# A nanobody against bacterial peptide-methionine (S)-S-oxide reductase

The starting design was a 114-residue nanobody modelled against mainly helical surface and an adjoining loop of bacterial peptide-methionine (S)-S-oxide reductase, an enzyme that repairs oxidized methionine. All structures and binding effects here are computed predictions that would need experimental confirmation.

Target sequence: MSLTKLAFGGGCHWCTEAVFDHLTGVERVEQGWISSLGPDAAFSEAVIVHFNAEEIGIAALVGVHLHTHSATNAHQLRGRYRSAVYTFSETQIEVCRRALKVWQQDFDRPLLTRVLPFVAFRESLPEHLDYYRNDPERPFCRRYIRPKLKLVEERFADLLKSGKGNNLAVHHM

Starting nanobody: QVQLVESGGGLVQAGGSLRLSCAASGSNLRGFLFGWYRQAPGKQRELVAAILGERIIMYADSVKGRFTLSRDNAKNTVYLQMNSLKPEDTAVYYCNVYDNDDYWGQGTQVTVSS

This is the structural model for those sequences.
């Protein structure tokens, strides 16, 4: 198993956690807050995604993220919901930048999502972890998370986990 | 480790057609973004078309409506059907799988004569 990690910000980390939890090859999602360098040092809502690089690629993860948050909208909450892909190595920087250039073809407006280096992570309080998984019938889940998951089902169906979220070698029917 | 092999290039007159193939070895590639790029002499390599899964297909503006990208999952192969070719489409065409290691094929030459 070739586990690696990449981190994402741009929307509420409850929504982002739920989206990545549903993707094939994603083994674990850490929900919290991330800081980067210089003007991006303030902590912003984000997730760290641990994934099997033999099953799902960085460009696919970036694509899902871009389509499940407001990646072209410059709004006042961008400090709290900084639109970014956070990288853990120099190799990831170039791959992520090219992924953004390719995905721009699927958006009518310029993508505002940036590639930023990871600096620090602060995990959410325990009562916020696995927010969707623990109770998908909560009003927030039905109103805000479910529509994003429906988008994934409609556009990224090939990337969804089998119904039970099994390991790479076993799929649910 | 993914290996990519391009084929189908050649010499064609303007207005003609060619079909490029990119055959991939290794594991199931449906979780990966596949891209076709081209590089003309003295120019930078540029995106032509990209595909993720079965339904997400993107085209550069310069080829939209003339080129069609498709895949055959049984053969782990991605196809680029190039119609209404122009001399400015002359380039070496490369396929790429977007991954941590950034895999590229060796390239296939397409030459469109006027």
């Amino acid at each position: 198993m070739s586990l690696t990690k990449l981190a994402f910000g741009g929307g509420c980390h409850w929504c982002t956690e739920a989206v990545f939890d549903h993707l094939t090859g994603v083994e674990r999602v850490e929900q919290g807050w991330i800081s980067s360098l210089g003007p991006d040092a303030a902590f912003s809502e984000a997730v760290i995604v641990h994934f099997n690089a033999e099953e799902i690629g960085i460009a696919a993860l970036v694509g899902v993220h871009l389509h499940t948050h407001s990646a072209t909208n410059a709004h006042q909450l961008r400090g709290r919901y900084r639109s970014a892909v956070y990288t853990f190595s120099e190799t990831q920087i170039e791959v992520c930048r090219r992924a953004l250039k390719v995905w721009q073809q699927d958006f009518d407006r310029p993508l505002l999502t940036r590639v930023l280096p990871f600096v620090a992570f602060r995990e959410s309080l325990p009562e916020h972890l696995d927010y969707y998984r623990n109770d998908p019938e909560r009003p927030f889940c039905r109103r805000y998370i479910r529509p994003k998951l429906k988008l994934v089902e409609e556009r990224f169906a090939d990337l969804l986990k089998s119904g039970k979220g099994n390991n790479l070698a076993v799929h649910h029917m | 480790q993914v290996q990519l092999v391009e084929s189908g290039g050649g010499l064609v007159q303007a207005g003609g057609s060619l079909r490029l193939s990119c055959a991939a070895s290794g594991s199931n590639l449906r979780g990966f973004l596949f891209g076709w790029y081209r590089q003309a002499p003295g120019k930078q390599r540029e995106l032509v078309a990209a595909i993720l899964g079965e339904r997400i297909i993107m085209y550069a503006d310069s080829v939209k409506g003339r080129f069609t990208l498709s895949r055959d999952n049984a053969k782990n192969t991605v196809y680029l059907q190039m119609n209404s070719l122009k001399p400015e489409d002359t380039a070496v065409y490369y396929c790429n799988v977007y991954d941590n290691d950034d895999y590229w094929g060796q390239g296939t030459q397409v030459t469109v004569s006027s």

Numbering is sequential along each chain, and substitutions always refer to the nanobody. Its CDR1 lay along the target's E54–G57 loop, CDR2 covered a hydrophobic patch around the target's W103 and F156, and Y98 in CDR3 rested on the target's A59, R98, A99 and V102. Each mutant was built from and compared with the current lead, initially this design.

## The CDR2 patch and CDR1

L52→P with M58→W ranked far lower. Binder L52 had packed against target A60, W103, F156 and L159, and binder M58 against target V102, W103, Q105 and D106. The mutant had no reliable pose. Proline restricts the backbone and tryptophan needs more room, so either could have spoiled the fit.

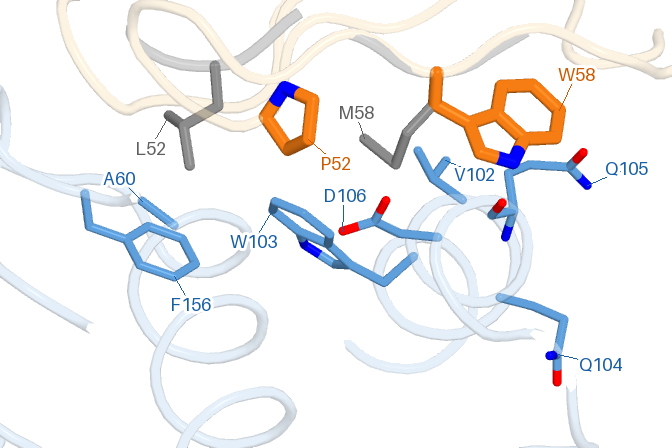
L52→P and M58→W, overlaid on the earlier pose, near target A60, W103 and F156, with old side chains gray, new ones orange and target residues blue. The close-ups each come from a single predicted structure, whose polar contacts are dashed; the text goes by what most predictions agree on, which may be fewer bonds.

Combining G31→F and I56→L also gave a much lower rank. Binder F31 kept the glycine's backbone hydrogen bond to target G57 and added packing on target T24, I56, D158 and L159. However, binder L56 lost the isoleucine's contact with target R155, and binder Y98 left target A59 and A99. The new packing may have come at the expense of the fit elsewhere.

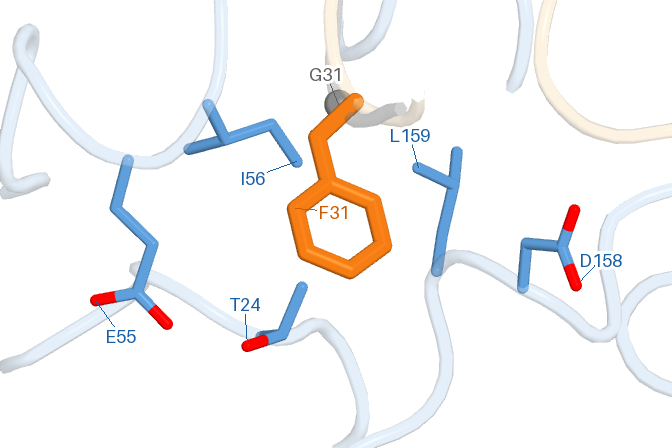
G31→F among target T24, E55, I56, D158 and L159.

S27→D and D102→K left the rank about the same. Neither position touched the target steadily before or after, which probably explains why the charge changes mattered little. Binder L33 and M58 lost some packing without evident cost.

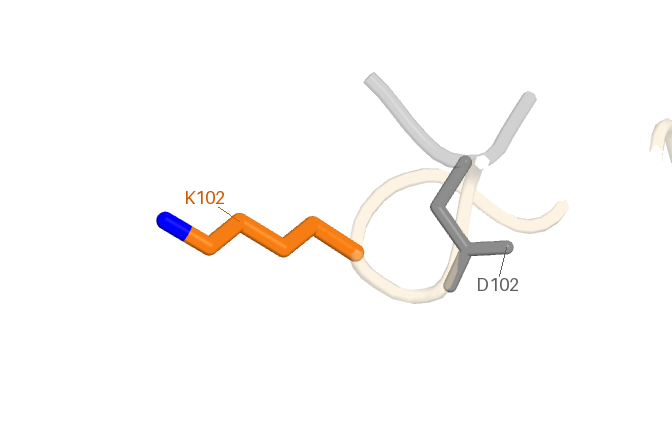
D102→K, with the old binder overlaid on the new pose and no target residue near enough to draw.

The mutant carrying G31→Y and L33→W ranked far below the current lead. Binder G31 had bonded to the target loop and L33 had sat against target A59 and V102, but now no dependable pose emerged. Two large rings may have crowded this part of the interface.

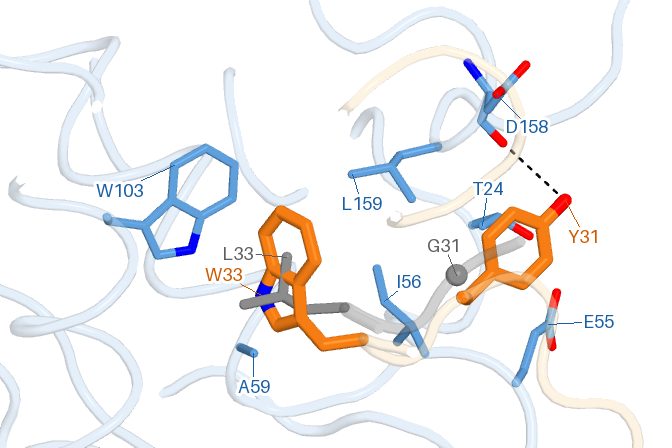
G31→Y and L33→W near target I56, A59, W103 and L159.

With S27→M and E54→Y, the rank barely moved. Binder position 27 stayed clear of the target. Binder Y54 kept the backbone hydrogen bond to target D158 and replaced a like-charge pairing with packing. Binder R55 gained a salt bridge to target D106, but binder I56 left target W103 and F156, so gains and losses may have cancelled.

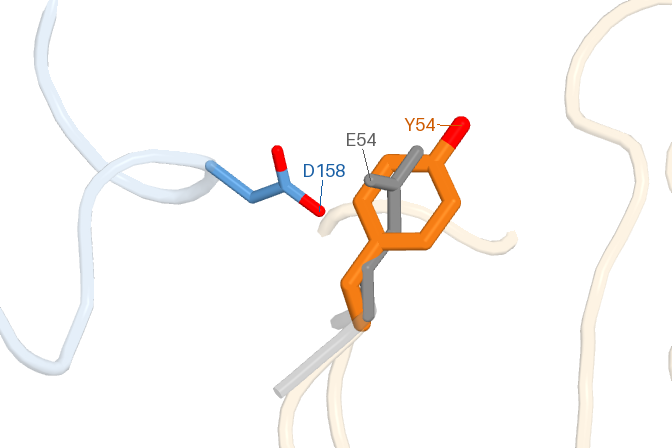
E54→Y beside target D158.

G31→N plus N100→S ranked level with the current lead. Binder N31 preserved the bond to target G57, added one to the backbone of target E55, and packed on target I56 and L159. Binder S100 only grazed target T91. There was evidently room for a side chain at 31, though these additions brought no net gain.

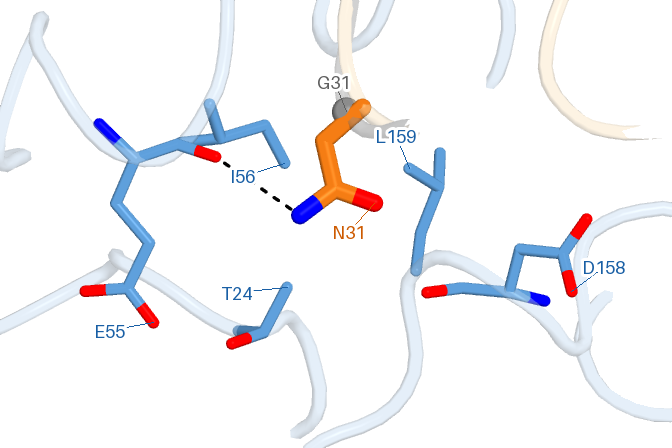
G31→N near target E55, I56 and L159.

F32→L together with E54→I ranked much lower. Binder F32 had lain across the target's E54–G57 loop, and binder E54 had used its backbone to bond with target D158. The mutant could not be placed confidently, leaving it unclear which substitution did the harm.

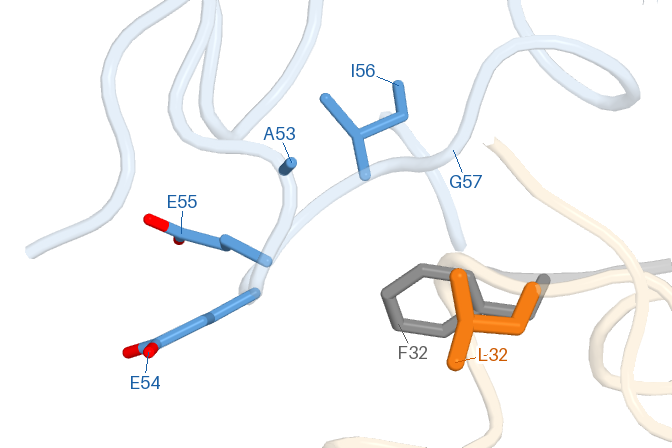
F32→L beside the target's A53–G57 loop.

## CDR3 and the target loop

D99→S with D102→E ranked higher and became the current lead. Binder D99 had only brushed target G57 and V95, whereas S99 formed a backbone-to-backbone hydrogen bond with target I58. Binder E102 packed against target R98 and made a salt bridge that the aspartate had not. A smaller, neutral residue at 99 may have let the backbones approach while the longer acid reached the arginine, but the contributions were not separated.

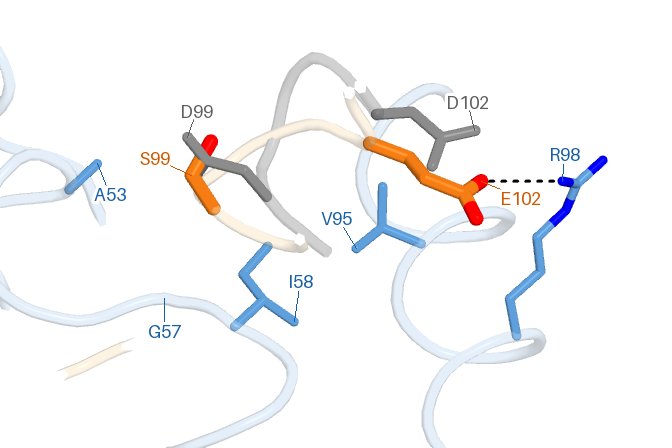
D99→S and D102→E near target G57, I58, V95 and R98.

G31→L and F32→L sent the rank far lower. Binder L31 packed on target E55, D158 and L159 but lost the backbone bond to target G57, and L32 made only glancing contact with the loop the phenylalanine had covered. Binder R30 also let go of target T24 and D158. CDR1 appeared to have slipped from its seat.

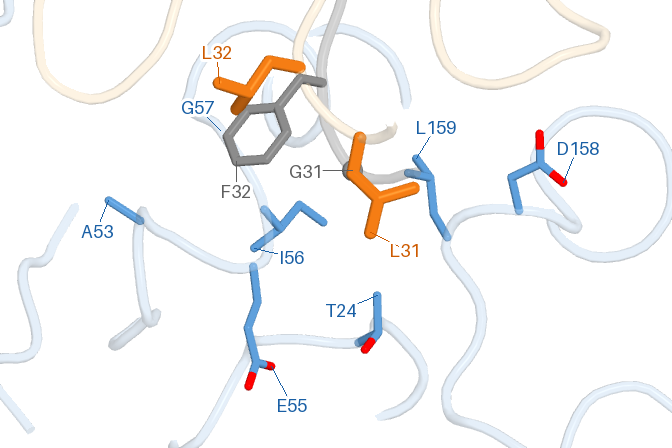
G31→L and F32→L near target E55, I56, G57 and D158.

For F32→Y with N100→Q, the rank was essentially unchanged. Binder Y32 still packed on target I56 and G57 and added hydrogen bonds to the backbone of target A53 and E54. Binder Q100 rested on target A53, as N100 did in the current lead. Contacts lost by binder R30 may have offset the new bonds.

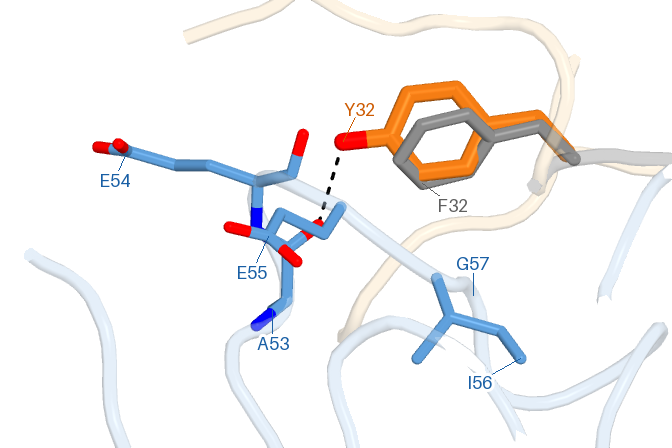
F32→Y along the target's A53–G57 loop.

A mutant with G31→D and G53→D ranked far lower. Binder G31 had bonded to target G57 and binder G53 had skimmed target D158, but the mutant found no convincing pose. Both carboxylates would have entered an already acidic neighbourhood, making repulsion plausible, as well as crowding.

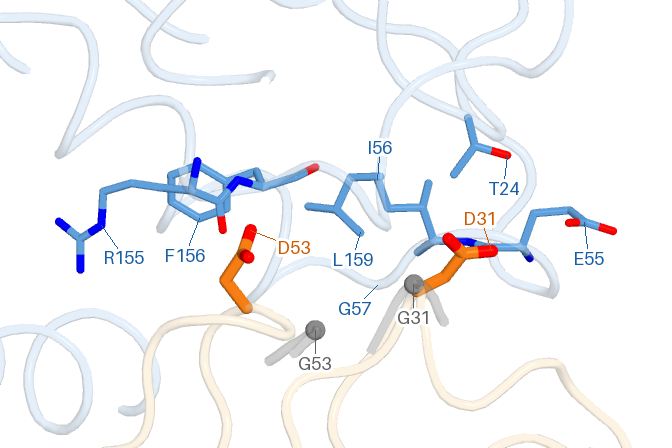
G31→D and G53→D, overlaid on the earlier pose, near target E55, G57, R155 and F156.

R30→Y paired with N100→W ranked lower. Binder Y30 bonded to and packed on target D158, but gave up the arginine's contacts with target T24 and L160. Binder W100 spread across target T4, F51, A53, I58 and Q92, while neighbouring S99 lost its backbone bond to target I58. The bulky ring may have displaced CDR3.

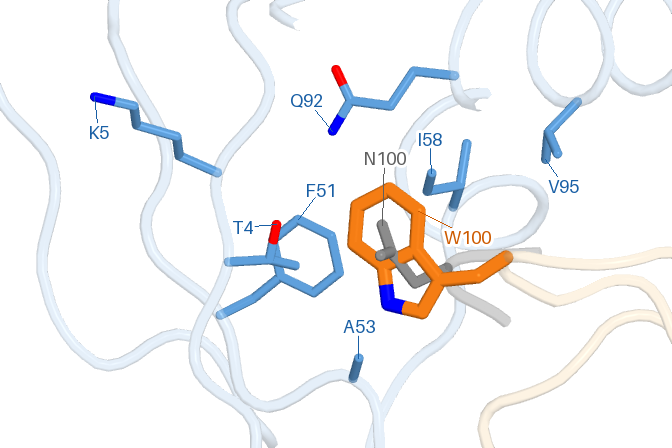
N100→W among target T4, F51, A53, I58 and Q92.

F32→K and D101→E ranked higher, and both were carried forward. Binder K32 exchanged the ring's broad packing for contact with target E54 and a hydrogen bond to its backbone. Binder E101 touched target T91 more lightly than the aspartate had, and binder Y98 gained packing on target V95 and A99. Lysine's positive charge may have suited the acidic loop, although no salt bridge appeared.

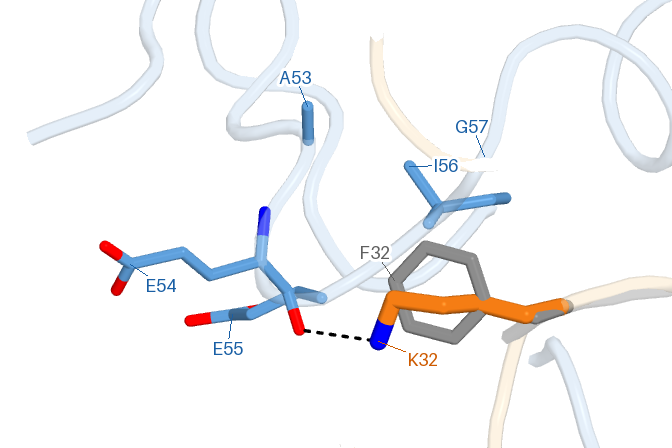
F32→K beside target E54 and the surrounding loop.

Adding G31→R and N100→A raised the rank, making this mutant the current lead. Binder R31 retained the backbone bond to target G57 and packed on target T24, E55, I56 and L159. It also formed a salt bridge with target E55 and a hydrogen bond to that residue's backbone. Binder A100 made only light contact around target A53. Arginine's flexible stem and charged tip plausibly suited this partly hydrophobic, partly acidic site, though the alanine may have contributed.

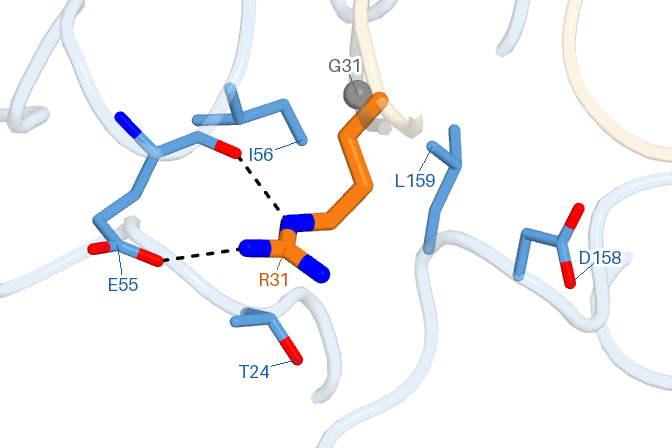
G31→R among target T24, E55, I56, D158 and L159.

## CDR3 against the target's T91–V102 helix

Y98→R with E101→Q ranked far below the current lead. The binder's new arginine kept the tyrosine's contacts with target A59 and V95, lost target I58 and A99, and packed against the target's own R98. Binder Q101 only brushed target T91 and V95. Placing a positive charge beside the target's arginine while removing a nearby acid may have been unfavorable.

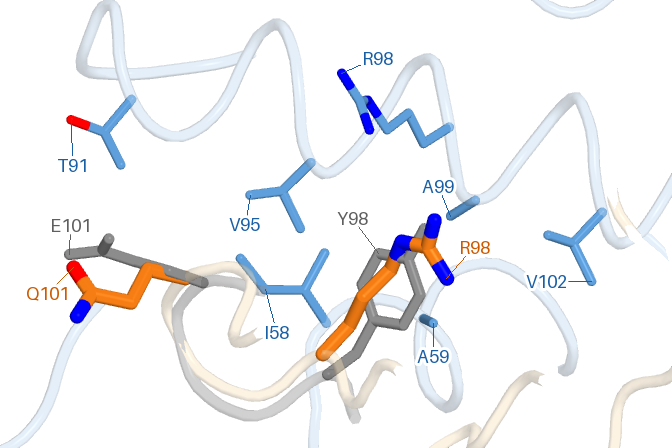
Y98→R and E101→Q near target A59, T91, V95 and R98.

Y98→N and E102→D ranked about even with the current lead, which was retained. Binder N98 traded most of the ring's packing for hydrogen bonds to the backbone of target I58 and A59. Binder D102 kept the salt bridge to target R98, and binder W104 took over packing against that arginine. An aromatic ring at 98 was therefore apparently dispensable in this combination.

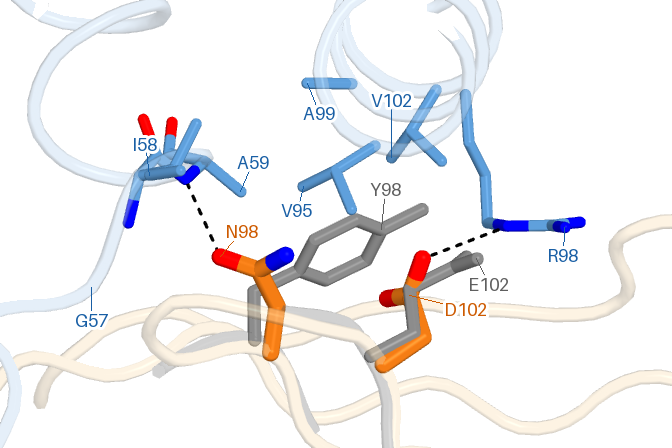
Y98→N and E102→D near target I58, A59 and R98.

## The interface as a whole

The best design was the lead established by G31→R and N100→A, which also carried F32→K, D99→S, D101→E and D102→E. It ranked far higher than the start, with a confidently predicted interface.

Final nanobody: QVQLVESGGGLVQAGGSLRLSCAASGSNLRRKLFGWYRQAPGKQRELVAAILGERIIMYADSVKGRFTLSRDNAKNTVYLQMNSLKPEDTAVYYCNVYSAEEYWGQGTQVTVSS

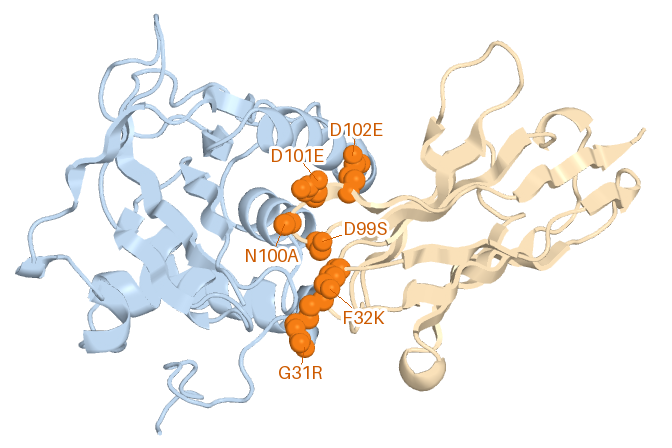
The final complex, with the target pale blue, the binder pale orange and side chains that differ from the start as orange spheres.

Substitutions came in pairs, so preferences at single positions remain inferences. Along the target's acidic loop, the predictions favor long, positive side chains at binder 31 and 32, with the backbone bond from 31 to target G57 intact. They favor keeping binder L33, L52, I56 and M58 as hydrophobic cover around target W103. In CDR3, they favor tyrosine or asparagine at 98, small residues at 99 and 100 with the backbone bond to target I58 preserved, and an acid at 102 facing target R98.

The predictions argue against combinations with aromatics, leucine or aspartate at binder 31, leucine at 32, proline at 52, aspartate at 53, arginine at 98, or tryptophan at 33, 58 or 100. Overall, they favor matching the target's charges and preserving backbone hydrogen bonds over adding bulk.